How does a small protein grip a site made largely of exposed nonpolar side chains and backbone hydrogen-bonding groups? It must cover the first while giving the second partners to replace water. That is the problem bacterial thioredoxin poses for this 69-residue minibinder.

Target sequence: MAKVIDQSEFGNLVLKSEGVVLVDFFAIWCGPCKALAPILEEVSSEVKETASVYKVDIDQSQALAQEYRVMSVPTLKIFKNGEVVETIVGLQSKGVLLDKLNYYAG

Starting binder: GPEFRVEIEEDGDFIYIYVYRIDEDGDEEEVQRFVQDREDYPMTLVLLAPEGYVIDLDVENKTMRVRRR

Modelled complex:
């Protein structure tokens, strides 16, 4: 499941993780974000042993969105060992996301 | 209202998305730039713009629409 997390959860779940974490910065009014949601559920299920998938609502977590300079939605950031290793902008296919997560997990 | 222009440029291995703000005198200022591998081609996204505006961008069809969020 791609859980929506807030600023209080971000530190432990993303920054202190020693693995690969995909974070989707999204907004509820964003059409492409809605199209991405079911794709992320599939990705989350398929990578659950090697990576975690979380979502951040940029309106609910404005400080996080500012800290990571989110200028568009959806914006996907891949973290490894608590540091951003890649930023991917816009609606993406399941295949692209799986390839990237597997690459960083490998 | 406020004017924005988006330019999408494809260069072999990369896609470049440039966002310009057009001031009252018609001068353009680059305010955002995205560079992404061509294989990570975004289909659609929403750009966050100043003053509560957003830009709906369809990268595949190279169309845009400015609206208030």
């Amino acid at each position: 499941m791609a859980k929506v997390i807030d600023q209080s959860e971000f530190g432990n779940l993303v920054l202190k993780s020693e693995g690969v974490v995909l974070v989707d910065f999204f907004a509820i009014w964003c059409g492409p974000c809605k199209a991405l949601a079911p794709i992320l559920e599939e990705v989350s299920s398929e990578v659950k042993e090697t990576a975690s998938v979380y979502k951040v609502d940029i309106d609910q977590s404005q400080a996080l969105a500012q800290e990571y300079r989110v200028m568009s939605v959806p914006t996907l950031k891949i973290f490894k060992n608590g540091e951003v290793v890649e930023t991917i902008v816009g609606l993406q296919s399941k295949g692209v996301l799986l390839d990237k997560l597997n690459y960083y997990a490998g | 209202g406020p004017e924005f222009r988006v330019e999408i440029e494809e260069d072999g291995d990369f896609i470049y998305i440039y966002v310009y703000r057009i001031d009252e005198d018609g001068d353009e200022e680059e305010v955002q730039r995205f560079v992404q591998d061509r294989e990570d081609y975004p289909m659609t996204l929403v750009l966050l713009a100043p003053e509560g505006y957003v830009i709906d961008l369809d990268v595949e069809n190279k169309t845009m629409r400015v609206r208030r969020r």

All structures and binding outcomes here are computed, not measured.

The binder's fourth strand makes backbone hydrogen bonds to target M71, V73 and L91, with neighbouring strands and loops adding contacts. Each candidate carries mutations to the running best, initially the starting binder.

## Candidate 1

Loop residue P42 rests on target G90, and L47 in strand 4 grazes target M71 and S72. Do P42Y and L47N give better affinity than the running best has?

No, predicted affinity is far poorer. No reliable pose emerges, so new contacts cannot be read. Losing proline's rigidity may unsettle the loop, and asparagine generally suits strands poorly.

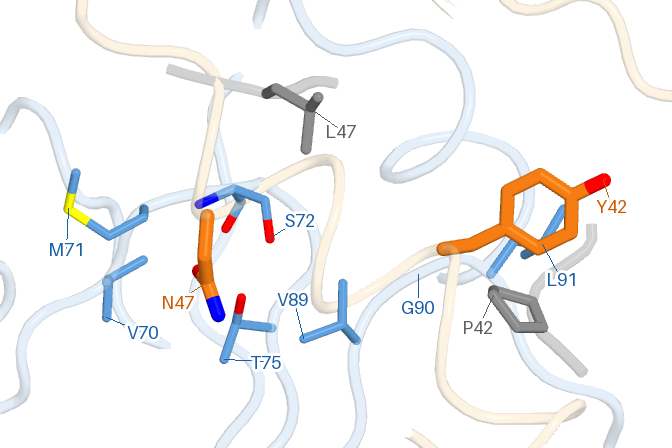
P42Y and L47N are laid onto the earlier pose near target M71, S72 and G90, with old side chains gray, new ones orange and target residues blue. Dashes in these pictures mark polar contacts in a single prediction; the description keeps to bonds found in a majority of the models.

## Candidate 2

F34 in strand 3 contacts target M71, S72 and V89. Loop residue M43 lies against target L91 and shares a backbone hydrogen bond with it. Do F34I and M43S make a better binder?

Yes, a far better one is predicted, and it becomes the running best. I34 keeps only target V89, S43 just brushes target L91, and binder D37 now sits near the like-charged target E86. These contacts do not explain the gain, though smaller side chains may let the binder settle more comfortably.

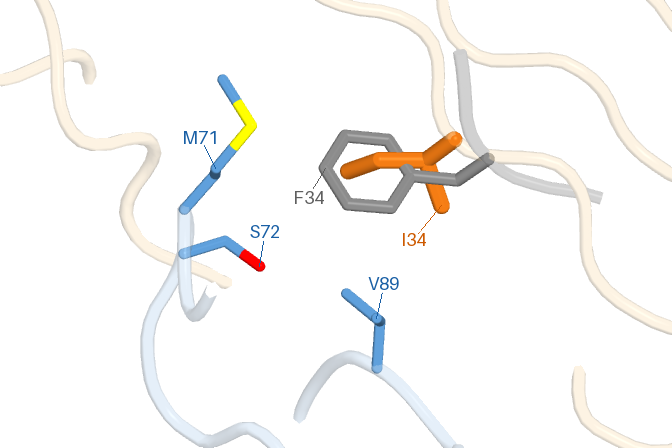
F34I is shown beside target M71, S72 and V89.

## Candidate 3

Loop residue D40 forms a salt bridge with target K100 and a backbone hydrogen bond to target Q92, but lies near the acidic target E86. Terminal R69 touches target W29 and pairs with target D59. Would the D40N, R69I variant bind less well?

No, it is predicted to bind better, and both mutations carry forward. N40 keeps the backbone bond, hydrogen-bonds to target E86 and K100, and touches target I88. Binder E39 takes up the salt bridge, while I69 stays on target W29. Either relief of repulsion or a more nonpolar partner for the tryptophan could be responsible.

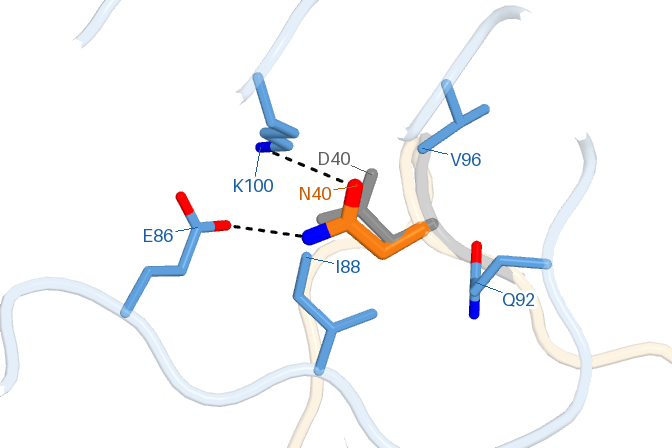
D40N is shown among target E86, I88, Q92 and K100.

## Candidate 4

P42 sits on target G90. V46 in strand 4 nestles against target W29, C30 and P32 and pairs its backbone with target V73. What is the expected outcome of P42D with V46M?

Binding is likely to be greatly impaired, and the running best stands. There is no dependable pose. Methionine may be too long for valine's place, or the loop may need its proline.

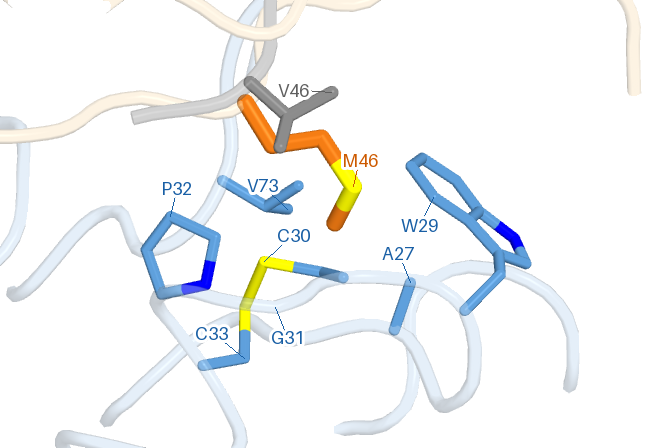
V46M is laid onto the earlier pose near target W29, C30, P32 and V73.

## Candidate 5

Q32 in strand 3 lies against target M71, and R67 in strand 6 hydrogen-bonds to the backbone of target W29. Do Q32L and R67V reduce affinity?

Yes, predicted affinity drops sharply, and the binder cannot be placed with confidence. Neither new side chain can form hydrogen bonds, so the loss of a polar anchor is a plausible cause.

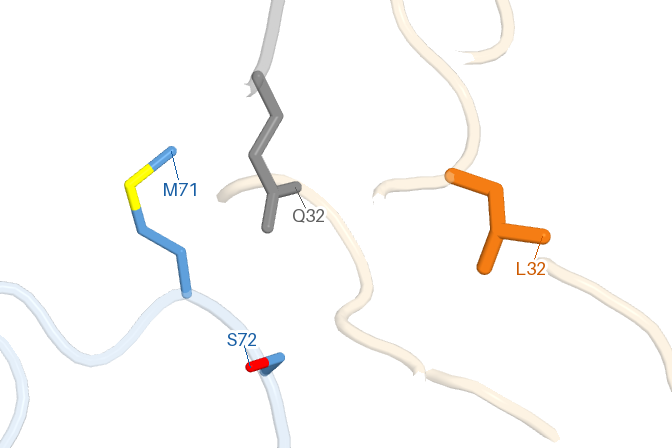
Q32L is laid onto the earlier pose beside target M71 and S72.

## Candidate 6

V46 contacts target W29, C30 and P32, while R67 reaches that tryptophan's backbone. Are V46Y and R67E together favourable or unfavourable for binding?

Strongly unfavourable, in the prediction. Y46 retains valine's contacts, and binder L45 and L48 gain target V89 and S72 respectively, but E67 finds no steady partner. Glutamate cannot donate arginine's hydrogen bond, which may explain the loss, although tyrosine's bulk could contribute.

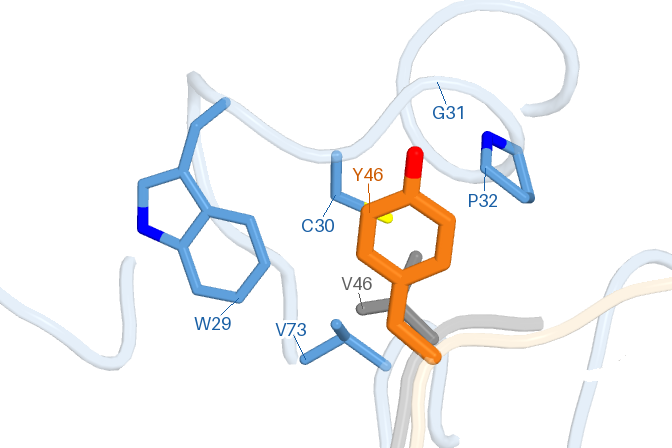
V46Y is shown against target W29, C30, P32 and V73.

## Candidate 7

L48 in strand 4 touches target W29, I58 and M71, pairing its backbone with the last. I69 also touches target W29. Do L48I and I69F give better affinity?

No, modelled affinity is poorer. F69 stays on target W29. I48 keeps its hold on target M71 and adds S72, but loses target W29 and I58. Isoleucine branches nearer the backbone than leucine, and probably fills this space less well.

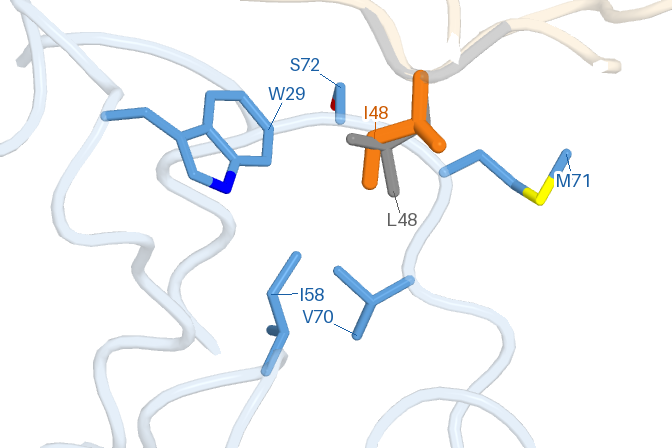
L48I is shown among target W29, I58, M71 and S72.

## Candidate 8

L48 spans target W29, I58 and M71, and V54 in strand 5 leans on the same tryptophan. Do L48A and V54K make a better binder?

No, a far worse one is predicted, with no trustworthy pose. Alanine removes most of leucine's nonpolar surface and lysine brings charge beside it, so either could disrupt the cluster around target W29.

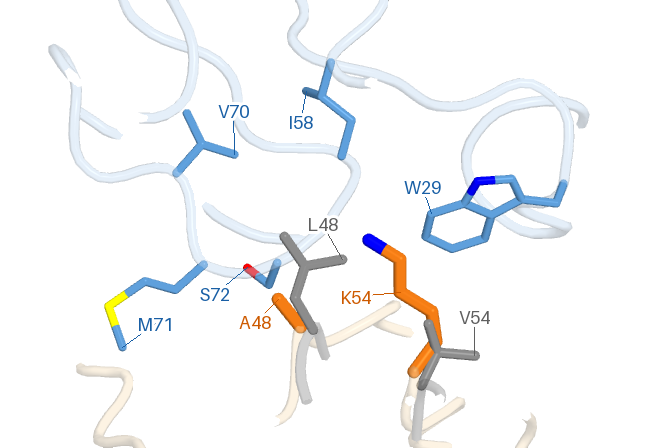
L48A and V54K are laid onto the earlier pose near target W29, I58 and M71.

## Candidate 9

T44 in strand 4 touches target P32 and pairs its backbone with target L91. L48 lies among target W29, I58 and M71. Would the T44V, L48N variant bind less well?

Yes, much less well by prediction, and its placement is uncertain. Valine resembles threonine in shape, so burying a polar amide at 48 seems the likelier problem, though the two are not separated.

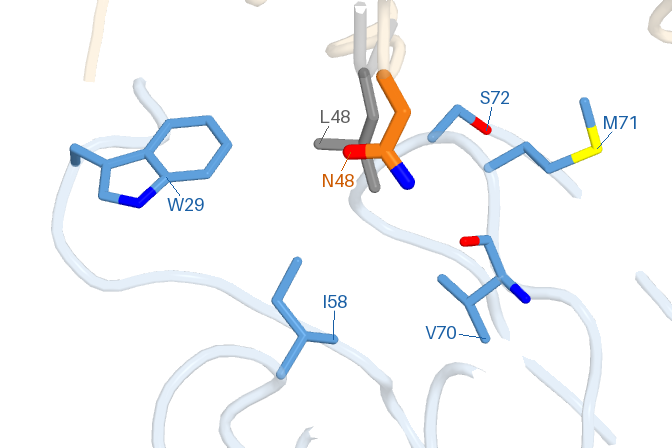
L48N is laid onto the earlier pose near target W29, I58 and M71.

## Candidate 10

T44 rests on target P32, and V54 on target W29. What outcome should we expect from T44K with V54A?

Binding is likely comparable, so the running best stays. K44 keeps the backbone bond and touches target P32 and L91, A54 scarcely reaches target W29, and binder L48 adds target S72. Both positions may be tolerant, or a gain at one may offset a loss at the other.

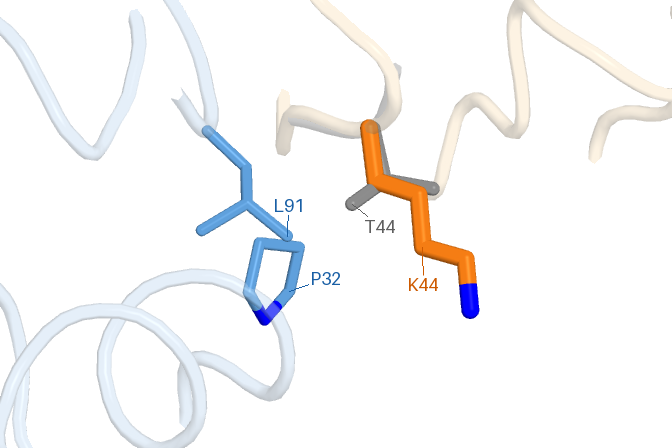
T44K is shown beside target P32 and L91.

## Candidate 11

P42 meets target G90, and V54 meets target W29. Do P42L and V54I reduce affinity?

Yes, computed affinity falls steeply, leaving no reliable pose. Leucine is nonpolar but lacks the ring that restrains proline's backbone, so loop shape may be the issue. Crowding by I54 is also possible.

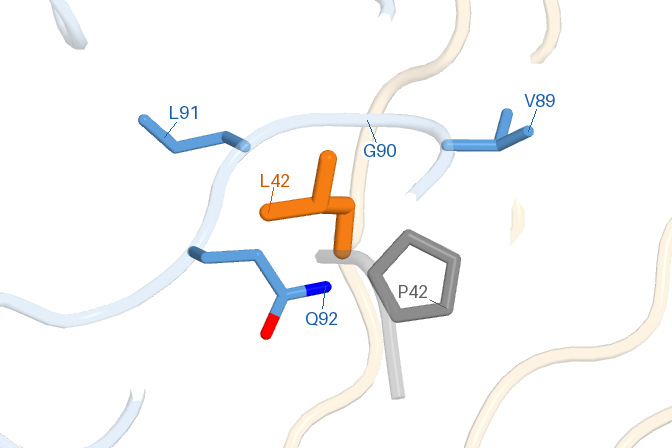
P42L is shown near target V89, G90, L91 and Q92.

## Candidate 12

Q32 contacts target M71, and I69 contacts target W29. Are Q32V and I69L favourable or unfavourable?

They are predicted to be very unfavourable, and no convincing pose results. Both candidates with a nonpolar residue at 32 fare badly, suggesting that glutamine's reach or amide matters, though each carries a second mutation.

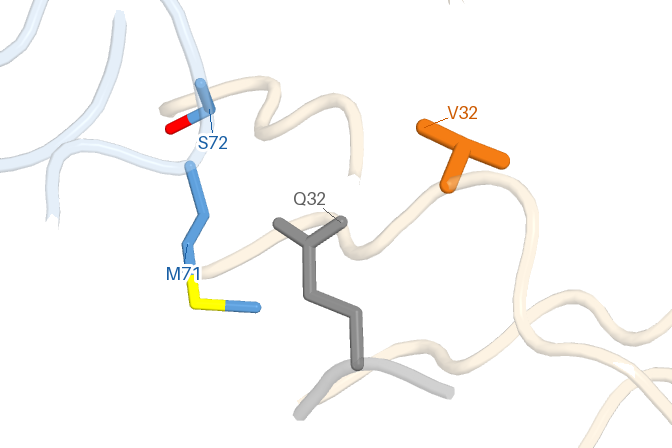
Q32V is laid onto the earlier pose beside target M71 and S72.

## Candidate 13

V31 in strand 3 grazes target M71. N40 hydrogen-bonds to target E86, Q92 and K100 and touches target I88. Do V31I and N40D give better affinity?

Yes, predicted affinity is better, and this becomes the running best. I31 has no steady target contact. D40 regains its salt bridge to target K100, which binder E39 loses, and again sits near target E86. Binder D37 leaves that glutamate, and P42 loosens from target G90.

The contacts offer no clear explanation. Opposite swaps at 40 both appear in improved candidates, so the partner mutations or the surrounding context may matter more than this charge.

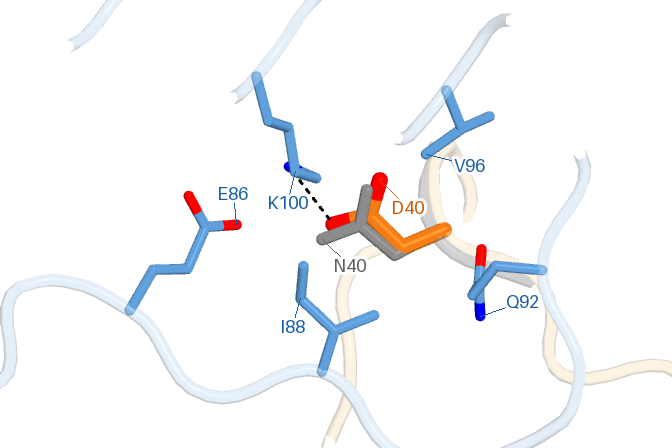
N40D is shown among target E86, I88, Q92 and K100.

## Candidate 14

In the loop, Y41 lightly touches target L91 and Q92, and S43 brushes target L91. Do Y41R and S43N make a better binder?

No, predicted binding is about the same, and neither is kept. R41 skims target Q92, N43 gains packing and a backbone bond with target L91, and binder P42 returns to target G90. Added contacts here seem to bring little, unless losing the tyrosine cancels them.

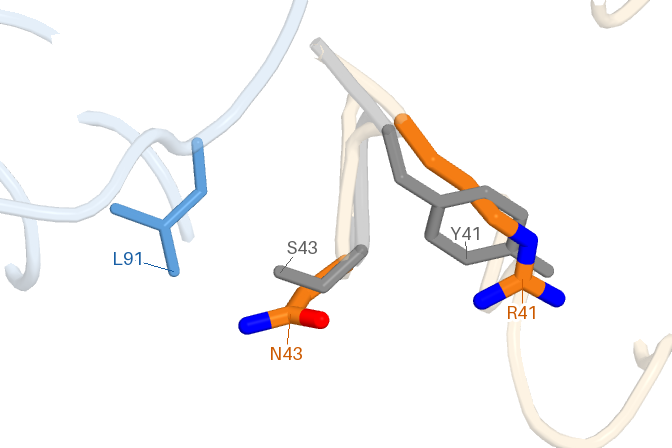
S43N and Y41R are shown beside target L91.

## Candidate 15

In strand 4, L45 lies loosely among target P32, S72, V73, P74, V89 and G90, while L47 grazes target M71 and S72. Would the L45V, L47Y variant bind less well?

Yes, it is expected to bind far less well. Yet V45 and binder P42 now meet target G90, Y47 meets target S72, and binder V46 packs against target V73. These gains do not explain the result. The leucines may help position the strand.

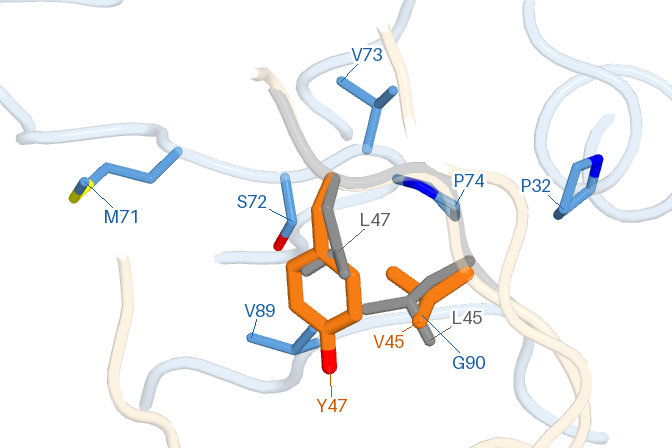
L45V and L47Y are shown near target M71, S72, P74 and G90.

## Candidate 16

P42 skims target V89 through Q92, and R67 bonds to the backbone of target W29. What is the expected outcome of P42V with R67E?

Binding is likely to be severely impaired. V42 touches target G90 and strand 4 gains packing, but E67 has no steady partner. Binder I34 loses target V89, and binder Q36 loses target I88 and its hydrogen bond to target V89. The binder may have shifted at the expense of strand 3.

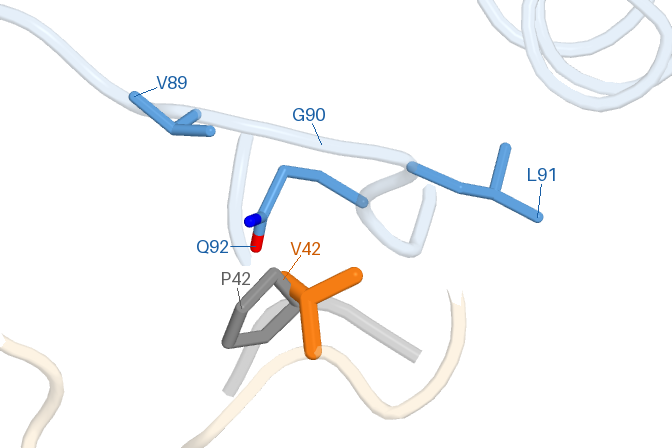
P42V is shown near target V89, G90, L91 and Q92.

## Candidate 17

L45 makes only light contacts, including target S72, V89 and G90, while V46 fits against target W29, C30 and P32. Do L45F and V46T reduce affinity?

Yes, predicted affinity is greatly reduced. F45 presses on target S72, V89 and G90. T46 keeps target W29 and the backbone bond but loses target C30 and P32. A hydroxyl probably suits this nonpolar spot poorly, and phenylalanine may displace the strand.

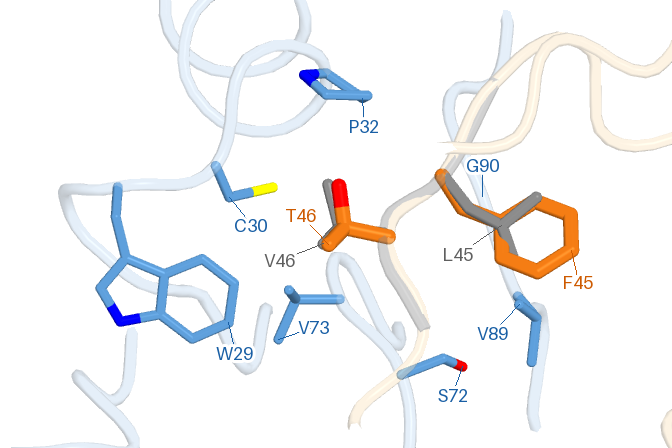
V46T and L45F are shown near target W29, C30, P32, S72 and V89.

## What the target wants

The best design overall is candidate 13, predicted to bind far better than the start, with a confidently modelled interface. Its net mutations are V31I, F34I, M43S and R69I.

Final sequence: GPEFRVEIEEDGDFIYIYVYRIDEDGDEEEIQRIVQDREDYPSTLVLLAPEGYVIDLDVENKTMRVRRI

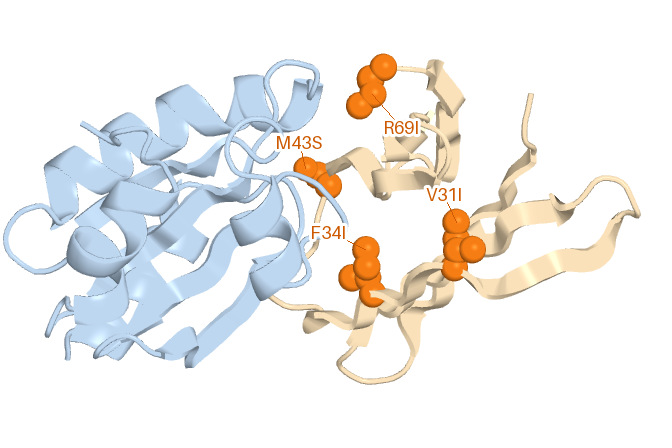
The whole final complex shows the target in pale blue, the binder in pale orange and side chains that differ from the start as orange spheres.

The predictions favour a strand whose positions 44, 46 and 48 pair with the backbone of target L91, V73 and M71. They prefer compact, nonpolar valine at 46, against target W29, C30 and P32, and leucine at 48, reaching target W29 and I58. Binder V54 and I69 complete the nonpolar cluster around the tryptophan, and I34 covers target V89.

Around this core, they favour hydrogen-bond donors: binder Q32, Q36 and R67 reach the backbone of target M71, V89 and W29 respectively. Position 40 can engage target K100 as aspartate or asparagine, and 43 and 44 appear fairly tolerant.

The predictions argue against replacing P42, making 32 nonpolar, removing R67, putting larger or polar residues at 46, or exchanging the leucines at 45, 47 and 48. Because every candidate changes two residues, these preferences are inferences, firmest where different pairings agree.